# Fitting a nanobody to a DUF2007 domain-containing protein

The nanobody covered a surface formed by two helices and a neighboring strand of a small DUF2007 domain-containing protein from Bacillota. Isoleucines and phenylalanines made much of this surface hydrophobic, while a glutamate and an asparagine offered polar partners alongside them. All structures and changes in binding described here were computed, and none was measured.

Target sequence: MAEEWTILMEAANDIEADIICGFLEDKGIPARKADSSPYSGAMRIIGGSAVEVQVLVPHSFLKQAEKVIRDFNKPGKGS

Starting nanobody: QVQLQESGGGLVQSGGSLRLSCAASRNIEDLFFIGWYRQAPGNQRELVASILANGNISYVDSVKGRFTISRDIAENTVYLQMNSLNPEDTAVYYCKGSSVSGDSTYQYWGKGTQVTVSS

Computed backbone of the complex, before any changes:
């Protein structure tokens, strides 16, 4: 597929997903939400909350998006 | 693991103000997302206000102009200043944070603090 969308992270709900997507778009990264897929519909609740909304980015932007999200959480502060 | 502890709730008359605090057990800059949720009896928990680690702030329409979210990074504390309160604001208020580590997203919830607004 020429423009594959991949899961970047899971948001706790639709509103948090909108906030995250807006942040990514502000950084020049296309983003969209997806509800639970048929495959995730059989999945149990993940962690301490039900996560129903996936935040997706185009595969070509994945590294840029991860840098924005994960480097935001203390990149380079030691191992 | 991040532990979140809310305080500042209570009983207040309509038109009054309260300031909620959410103390984090460690550096709040590690939280990509920090927000305040509320849950009134019989309703689903709803997001009220949020602040991203980069400083971006969002509010739901029903509280814009009345509520202000802020943070004190040195104190590892997030605040919600609530002004012009009305009975519809009565709820348990929860502090909620999110972090991303490796391939996983983590969600952290406080225990909640009751806000009751009398008419």
């Amino acid at each position: 597929m020429a423009e594959e969308w991949t899961i970047l992270m899971e948001a706790a709900n639709d509103i948090e997903a909108d906030i995250i997507c807006g942040f990514l778009e502000d950084k020049g990264i296309p983003a969209r939400k997806a509800d639970s897929s048929p495959y995730s519909g059989a999945m149990r609740i993940i962690g301490g909350s039900a996560v129903e909304v996936q935040v997706l980015v185009p595969h070509s932007f994945l590294k840029q998006a991860e840098k924005v999200i994960r480097d935001f959480n203390k990149p380079g502060k030691g191992s | 693991q991040v532990q979140l502890q809310e305080s500042g709730g209570g009983l207040v008359q309509s038109g009054g103000s309260l300031r909620l605090s959410c103390a984090a057990s460690r550096n709040i800059e590690d939280l990509f997302f920090i927000g305040w949720y509320r849950q009134a009896p019989g309703n689903q928990r709803e997001l009220v206000a949020s602040i991203l680690a980069n400083g971006n702030i969002s509010y739901v329409d029903s509280v814009k102009g009345r509520f202000t979210i802020s943070r004190d990074i040195a104190e590892n504390t997030v605040y919600l200043q609530m002004n012009s309160l009305n009975p519809e604001d009565t709820a348990v208020y929860y502090c909620k944070g999110s972090s991303v580590s490796g391939d996983s997203t983590y969600q952290y919830w406080g225990k909640g603090t009751q806000v009751t607004v009398s008419s």

Numbering runs sequentially along each chain and follows no antibody scheme. At the start, the binder's Phe32 (CDR1) and Leu52 (CDR2) covered the hydrophobic patch around target Phe23, and Val100 (CDR3) lay against target Met9 and Arg70. Binder Phe33, Tyr37 and Lys96 surrounded target Glu16. Each mutant was built on and compared with the working design, meaning the best one so far.

## Ser50→Asn/Leu52→Phe/Ala53→Pro/Asn56→Asp

These CDR2 substitutions were predicted to impair binding and were dropped. Binder Leu52 had rested on target Ile19 and Phe23, and Ala53 on target Phe72, while the other two positions only grazed the surface. The mutant could not be placed reliably, so its contacts were unknown. A larger ring beside a backbone-restricting proline may have spoiled the loop's fit.

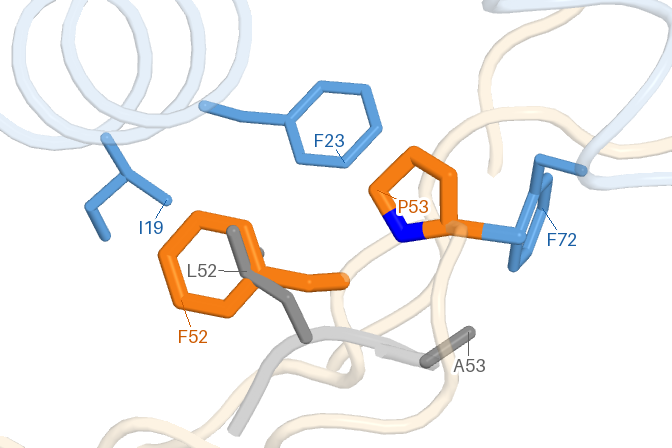
Leu52→Phe and Ala53→Pro beside target Ile19, Phe23 and Phe72, with old side chains in gray, new ones in orange and target residues in blue. Dashes in these pictures mark polar contacts in a single prediction; the text follows the consensus of the predictions, so the two can differ.

## Asp30→Val/Phe32→His/Ser50→Gln/Leu52→Met

The modelled interaction became much weaker, and no dependable pose emerged. Binder Phe32 had nestled among target Ile20, Phe23, Ile69 and Phe72. Histidine is smaller and more polar, so it plausibly suited that greasy setting poorly, although the simultaneous loss of binder Leu52 could also have mattered.

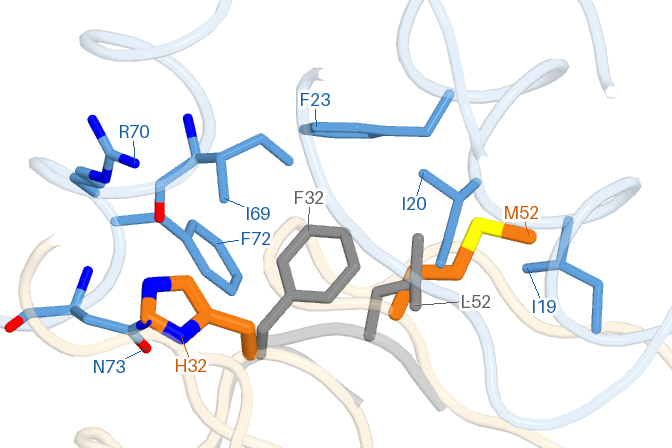
Phe32→His and Leu52→Met laid onto the earlier pose, near target Ile19, Ile20, Phe23, Ile69 and Phe72.

## Asn54→Ser/Asn56→His/Lys96→Asp

The calculation strongly disfavored this mutant. Binder Lys96 had formed a salt bridge with target Glu16, and binder Asn54 had leaned on target Phe23 and Phe72. The new arrangement was uncertain, but aspartate at 96 would be expected to turn charge attraction into repulsion.

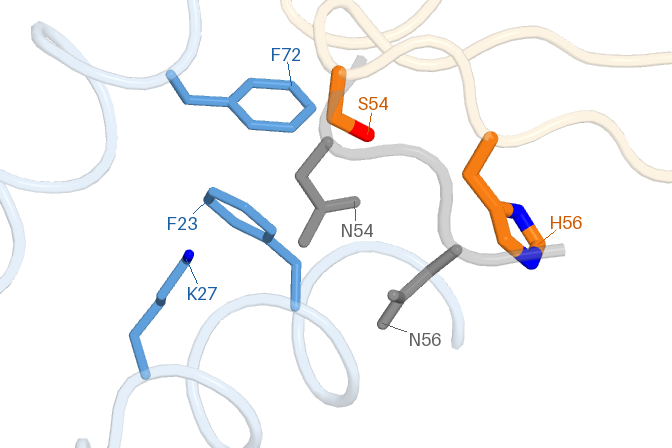
Asn54→Ser and Asn56→His with target Phe23, Lys27 and Phe72.

## Leu31→Glu/Lys96→Thr

Predicted binding fell sharply with this pair, which yielded no trustworthy pose. Binder Leu31, in CDR1, had made no lasting contact, so suspicion fell mainly on the lysine. Threonine is short and neutral and cannot replace a salt bridge to target Glu16. The added glutamate may also have been unwelcome near an acidic target.

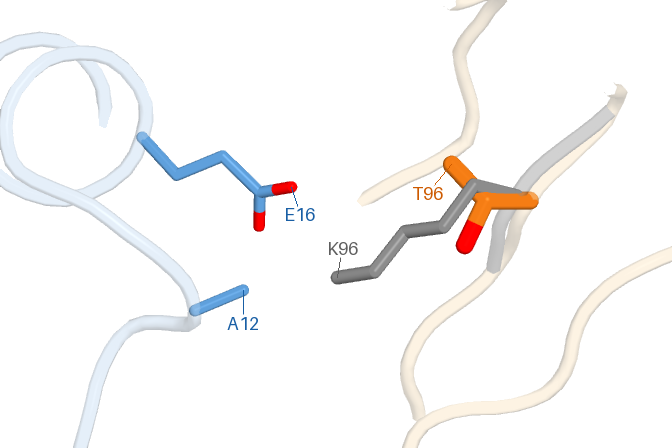
Lys96→Thr superimposed on the earlier pose, with target Ala12 and Glu16.

## Leu52→Phe/Asn56→Thr/Ser99→Leu/Asp103→Glu

This combination was predicted to impair binding severely. Of the four binder positions, only Leu52 had been firmly engaged, against target Ile19 and Phe23. Phenylalanine there had now appeared in two disfavored mutants, suggesting a poor fit, but neither isolated it or gave a reliable structure.

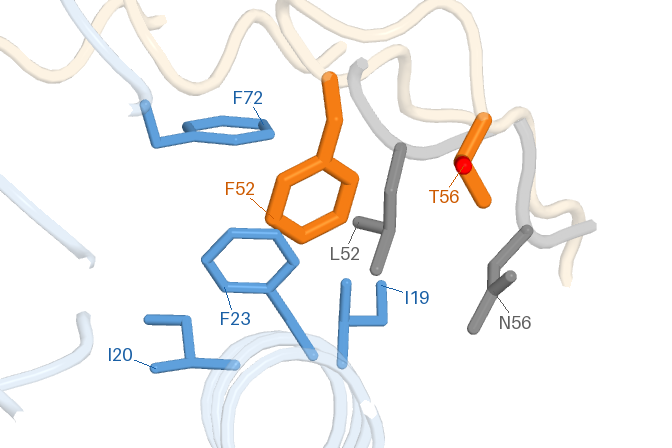
Leu52→Phe and Asn56→Thr near target Ile19, Ile20, Phe23 and Phe72.

## Glu29→Asp/Ser58→Asp/Val100→Ile

Here the modelled interaction weakened, and the binder's placement became uncertain. Binder Val100 had met target Met9 and Arg70, whereas Glu29 had only brushed target Phe72 and Asn73, and Ser58 target Ile19. A charge beside that isoleucine, or extra bulk at binder position 100, might explain the loss.

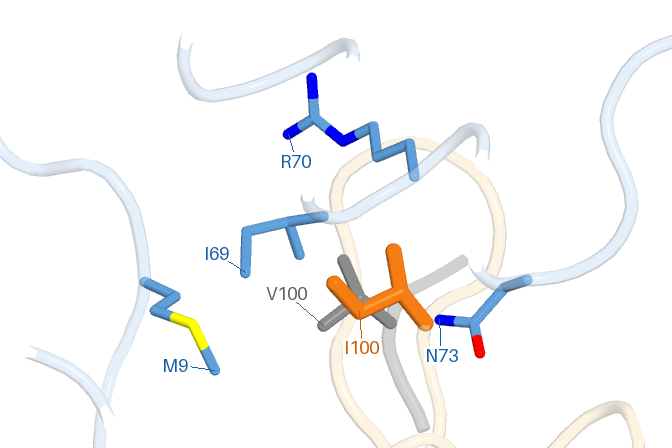
Val100→Ile laid onto the earlier pose, among target Met9, Ile69, Arg70 and Asn73.

## Leu31→Phe/Ile34→Leu/Asp103→Gly/Tyr106→Val

The calculation disfavored these CDR1 and CDR3 substitutions. None of the original residues had touched the target consistently, and the mutant had no convincing pose, so contacts did not explain the result. An indirect effect on loop shape was possible.

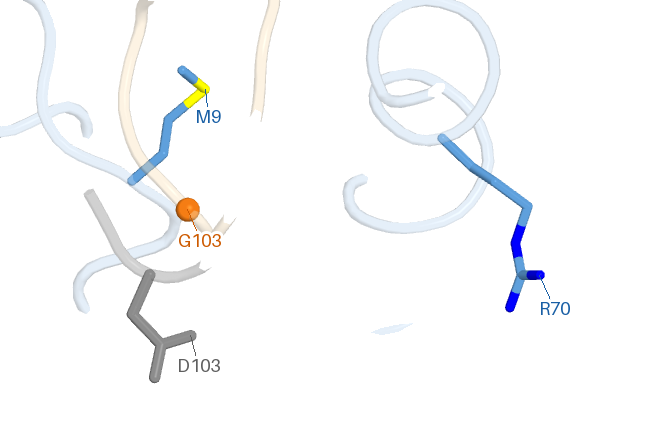
Asp103→Gly with target Met9 and Arg70.

## Leu31→Lys/Leu52→Gln

Replacing these two leucines made the modelled interaction far weaker and left the pose unresolved. Glutamine at binder position 52 would offer a polar amide to target Ile19 and Phe23, where leucine had offered hydrocarbon. That mismatch was a plausible cause, though the new lysine could have contributed.

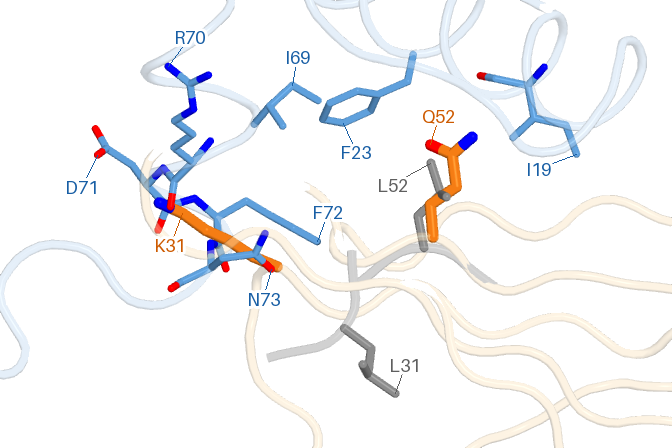
Leu52→Gln and Leu31→Lys overlaid on the earlier pose, with target Ile19, Phe23 and Ile69 through Asn73.

## Ala53→Glu/Ser99→Thr/Gly102→Asp/Thr105→His

This mutant was heavily disfavored by the calculation, so the starting nanobody remained the working design. Binder Ala53 had touched target Phe72, and the backbone of binder Gly102 had hydrogen-bonded to target Arg70. No secure pose showed what replaced those contacts, but two more carboxylates may have suited the acidic target poorly.

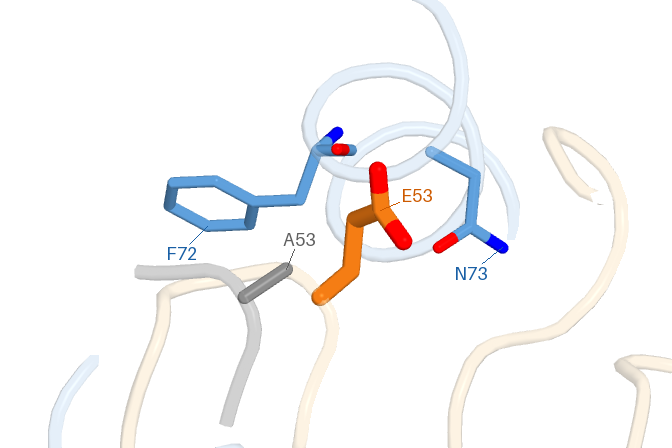
Ala53→Glu beside target Phe72 and Asn73.

## Glu29→Ser/Asn54→Gly/Ser99→Arg

These substitutions were predicted to improve binding, and all three entered the working design. Where binder Glu29 had made only glancing contact, Ser29 settled against target Asn73 and hydrogen-bonded to it through the backbone. Gly54 gave up most of the asparagine's packing, but binder Asn56 now lay against target Phe23. Arg99 found no steady partner. Smaller residues may have let the loops settle, and the more positive net charge may have helped, but these effects could not be separated.

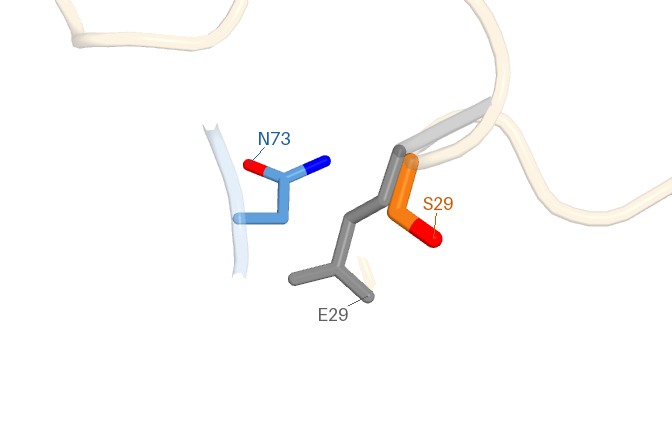
Glu29→Ser at target Asn73, with the old binder laid onto the new pose.

## Asp30→Arg/Leu31→Phe/Ser58→Val/Ser98→Tyr

A much weaker modelled interaction ruled out this set. All four binder residues had only skimmed the target, with Ser98 close to target Glu16. A tyrosine there could have crowded the polar contacts around that glutamate, although the pose was too uncertain to tell.

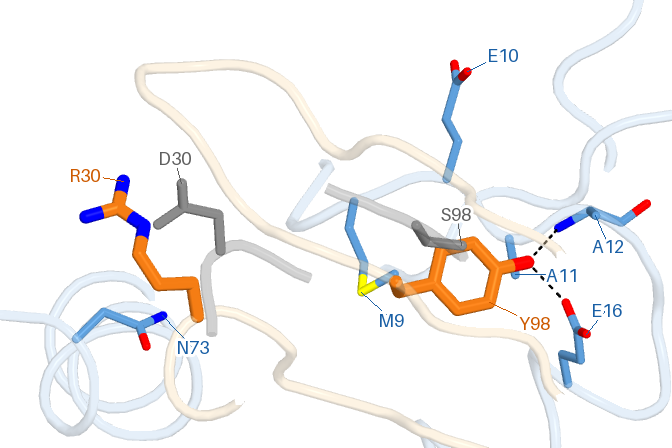
Ser98→Tyr and Asp30→Arg with target Met9 through Ala12, Glu16 and Asn73.

## Asp30→Leu/Ala53→Thr

The calculation favored this pair, and both were kept. Binder Asp30 had barely reached target Asn73, whereas Leu30 rested against target Asp71. Removing a negative charge near that aspartate may have helped. Meanwhile, binder positions 53 and 32 both lost their packing against target Phe72, suggesting that this ring was a dispensable partner.

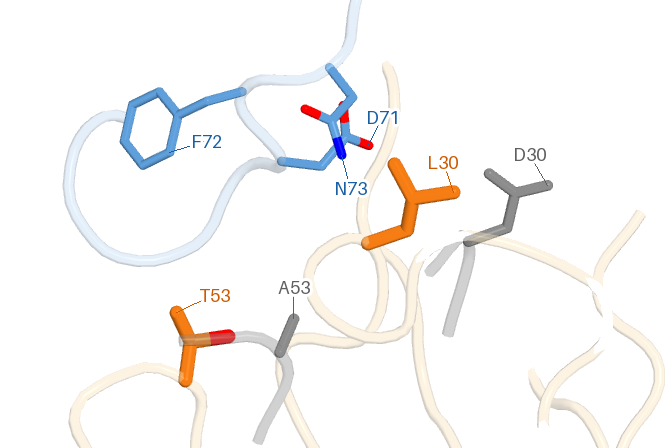
Ala53→Thr and Asp30→Leu near target Asp71, Phe72 and Asn73.

## Ser58→Tyr/Val100→Tyr

The two tyrosines were predicted to impair binding and were not adopted. Binder Tyr58 reached target Ile15 and Ile19, a gain over serine. Tyr100 kept valine's contacts with target Met9 and Ile69 but lost Arg70. Elsewhere, binder Asn56, Thr105 and Gln107 lost their packing against target Phe23, Glu10 and Ala12, respectively. The bulky ring at 100 may have lifted CDR3 off the target's strand.

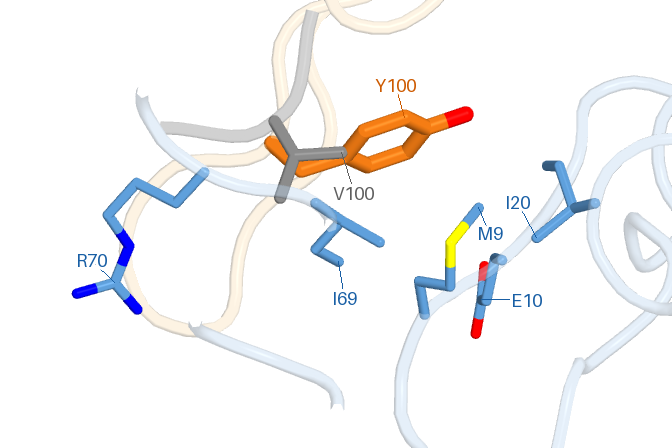
Val100→Tyr among target Met9, Glu10, Ile20, Ile69 and Arg70.

## Ser58→Tyr/Gly102→Thr/Asp103→Ser/Gln107→Met

The modelled interaction grew stronger, and this mutant became the working design. Binder Tyr58 again covered target Ile15 and Ile19, a natural match for an aromatic ring. Met107 gave up glutamine's hydrogen bond to the backbone of target Glu10 but lay along Glu10, Ala11 and Ala12. Binder Thr102 lost the backbone bond to target Arg70, binder Asn56 slipped off target Phe23, and Ser103 removed a negative charge without making steady contact.

The broader packing presumably outweighed the losses. Tyr58's presence in a favored mutant also pointed to Tyr100 as the likelier liability in the previous one.

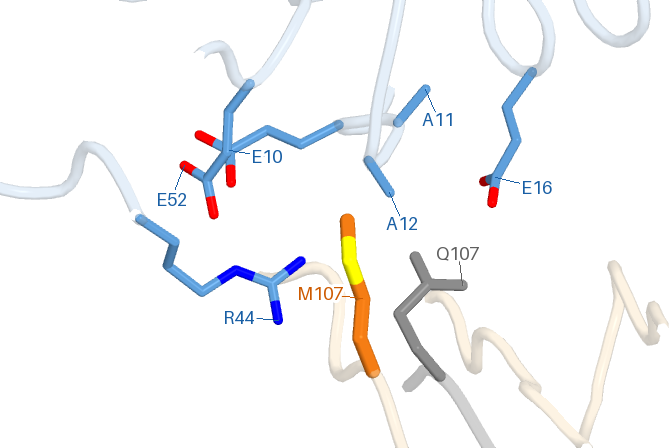
Gln107→Met with target Glu10, Ala11, Ala12 and Glu16.

## Leu30→Glu/Tyr58→Asp/Ser101→Arg/Thr102→Asp

This mutant was strongly disfavored by the calculation and was discarded. In a shifted pose, binder Arg101 traded serine's backbone bond to target Arg70 for a main-chain hydrogen bond with target Leu8 and a salt bridge with target Glu66. Binder Ser98 also gained a hydrogen bond to target Glu16.

However, binder Asp58 lost target Ile15, binder Thr105 let go of target Glu10, and the new Glu30 and Asp102 made little or no contact. The fresh polar bonds apparently could not pay for lost packing and three added carboxylates.

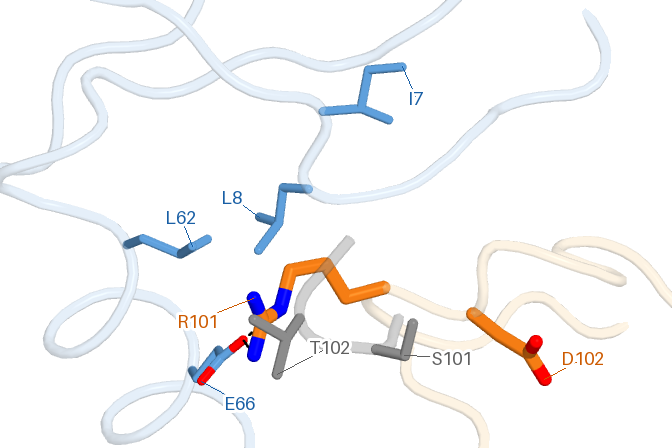
Ser101→Arg and Thr102→Asp near target Ile7, Leu8, Leu62 and Glu66, with the old binder laid onto the new pose.

## Leu31→Lys/Phe33→Ile/Leu52→Ile

Predicted binding dropped steeply, leaving the working design unchanged. Binder Phe33 had lain against target Glu16, and binder Leu52 against target Ile19 and Phe23. Isoleucine branches close to the backbone and may have reproduced neither shape, though no reliable pose was available to check this.

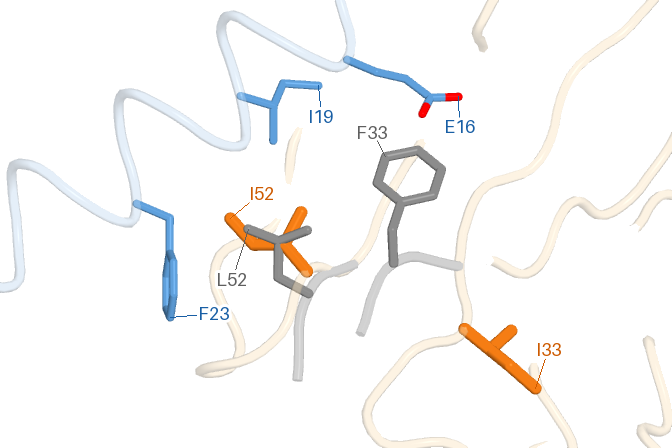
Leu52→Ile and Phe33→Ile placed on the earlier pose, with target Glu16, Ile19 and Phe23.

## What this target wants from a binder

The best design carried Glu29→Ser/Asp30→Leu/Ala53→Thr/Asn54→Gly/Ser58→Tyr/Ser99→Arg/Gly102→Thr/Asp103→Ser/Gln107→Met. Its modelled interaction was far stronger than the starting nanobody's, with moderate confidence in the interface.

Final sequence: QVQLQESGGGLVQSGGSLRLSCAASRNISLLFFIGWYRQAPGNQRELVASILTGGNIYYVDSVKGRFTISRDIAENTVYLQMNSLNPEDTAVYYCKGSRVSTSSTYMYWGKGTQVTVSS

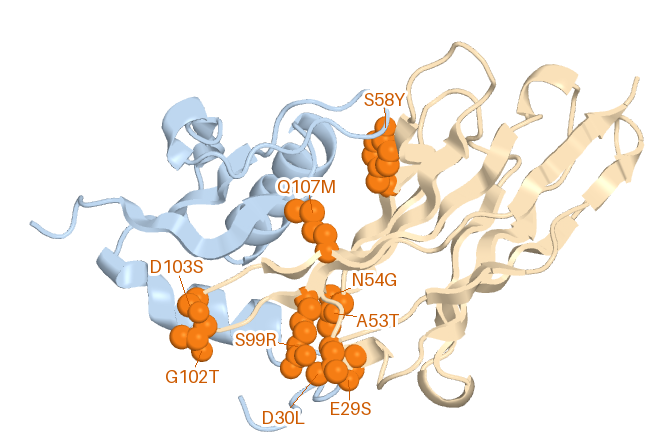
The final complex, with the target in pale blue, the binder in pale orange and side chains that differ from the start as orange spheres.

The predictions favored hydrophobic cover for the helices: binder Phe32 against target Met9, Ile20, Phe23 and Ile69, Leu52 against target Ile19 and Phe23, and Tyr58 against target Ile15 and Ile19. They also favored keeping target Glu16 enclosed by the binder's positive Lys96, aromatic Phe33 and framework Tyr37, which hydrogen-bonded to both it and target Asn13.

Along the target's Met9 to Ala12 stretch, the preferred CDR3 offered a compact Val100, a hydrogen-bonding Thr105 and a flexible, nonpolar Met107. Binder Ser29 and the backbone of Ser101 added hydrogen bonds to target Asn73 and Arg70, respectively.

Because every mutant combined substitutions, the lessons for single positions remained inferences. On that footing, the predictions argued against replacing binder Phe32, Leu52 or Lys96, enlarging positions 98 or 100, and adding negative charge to the loops.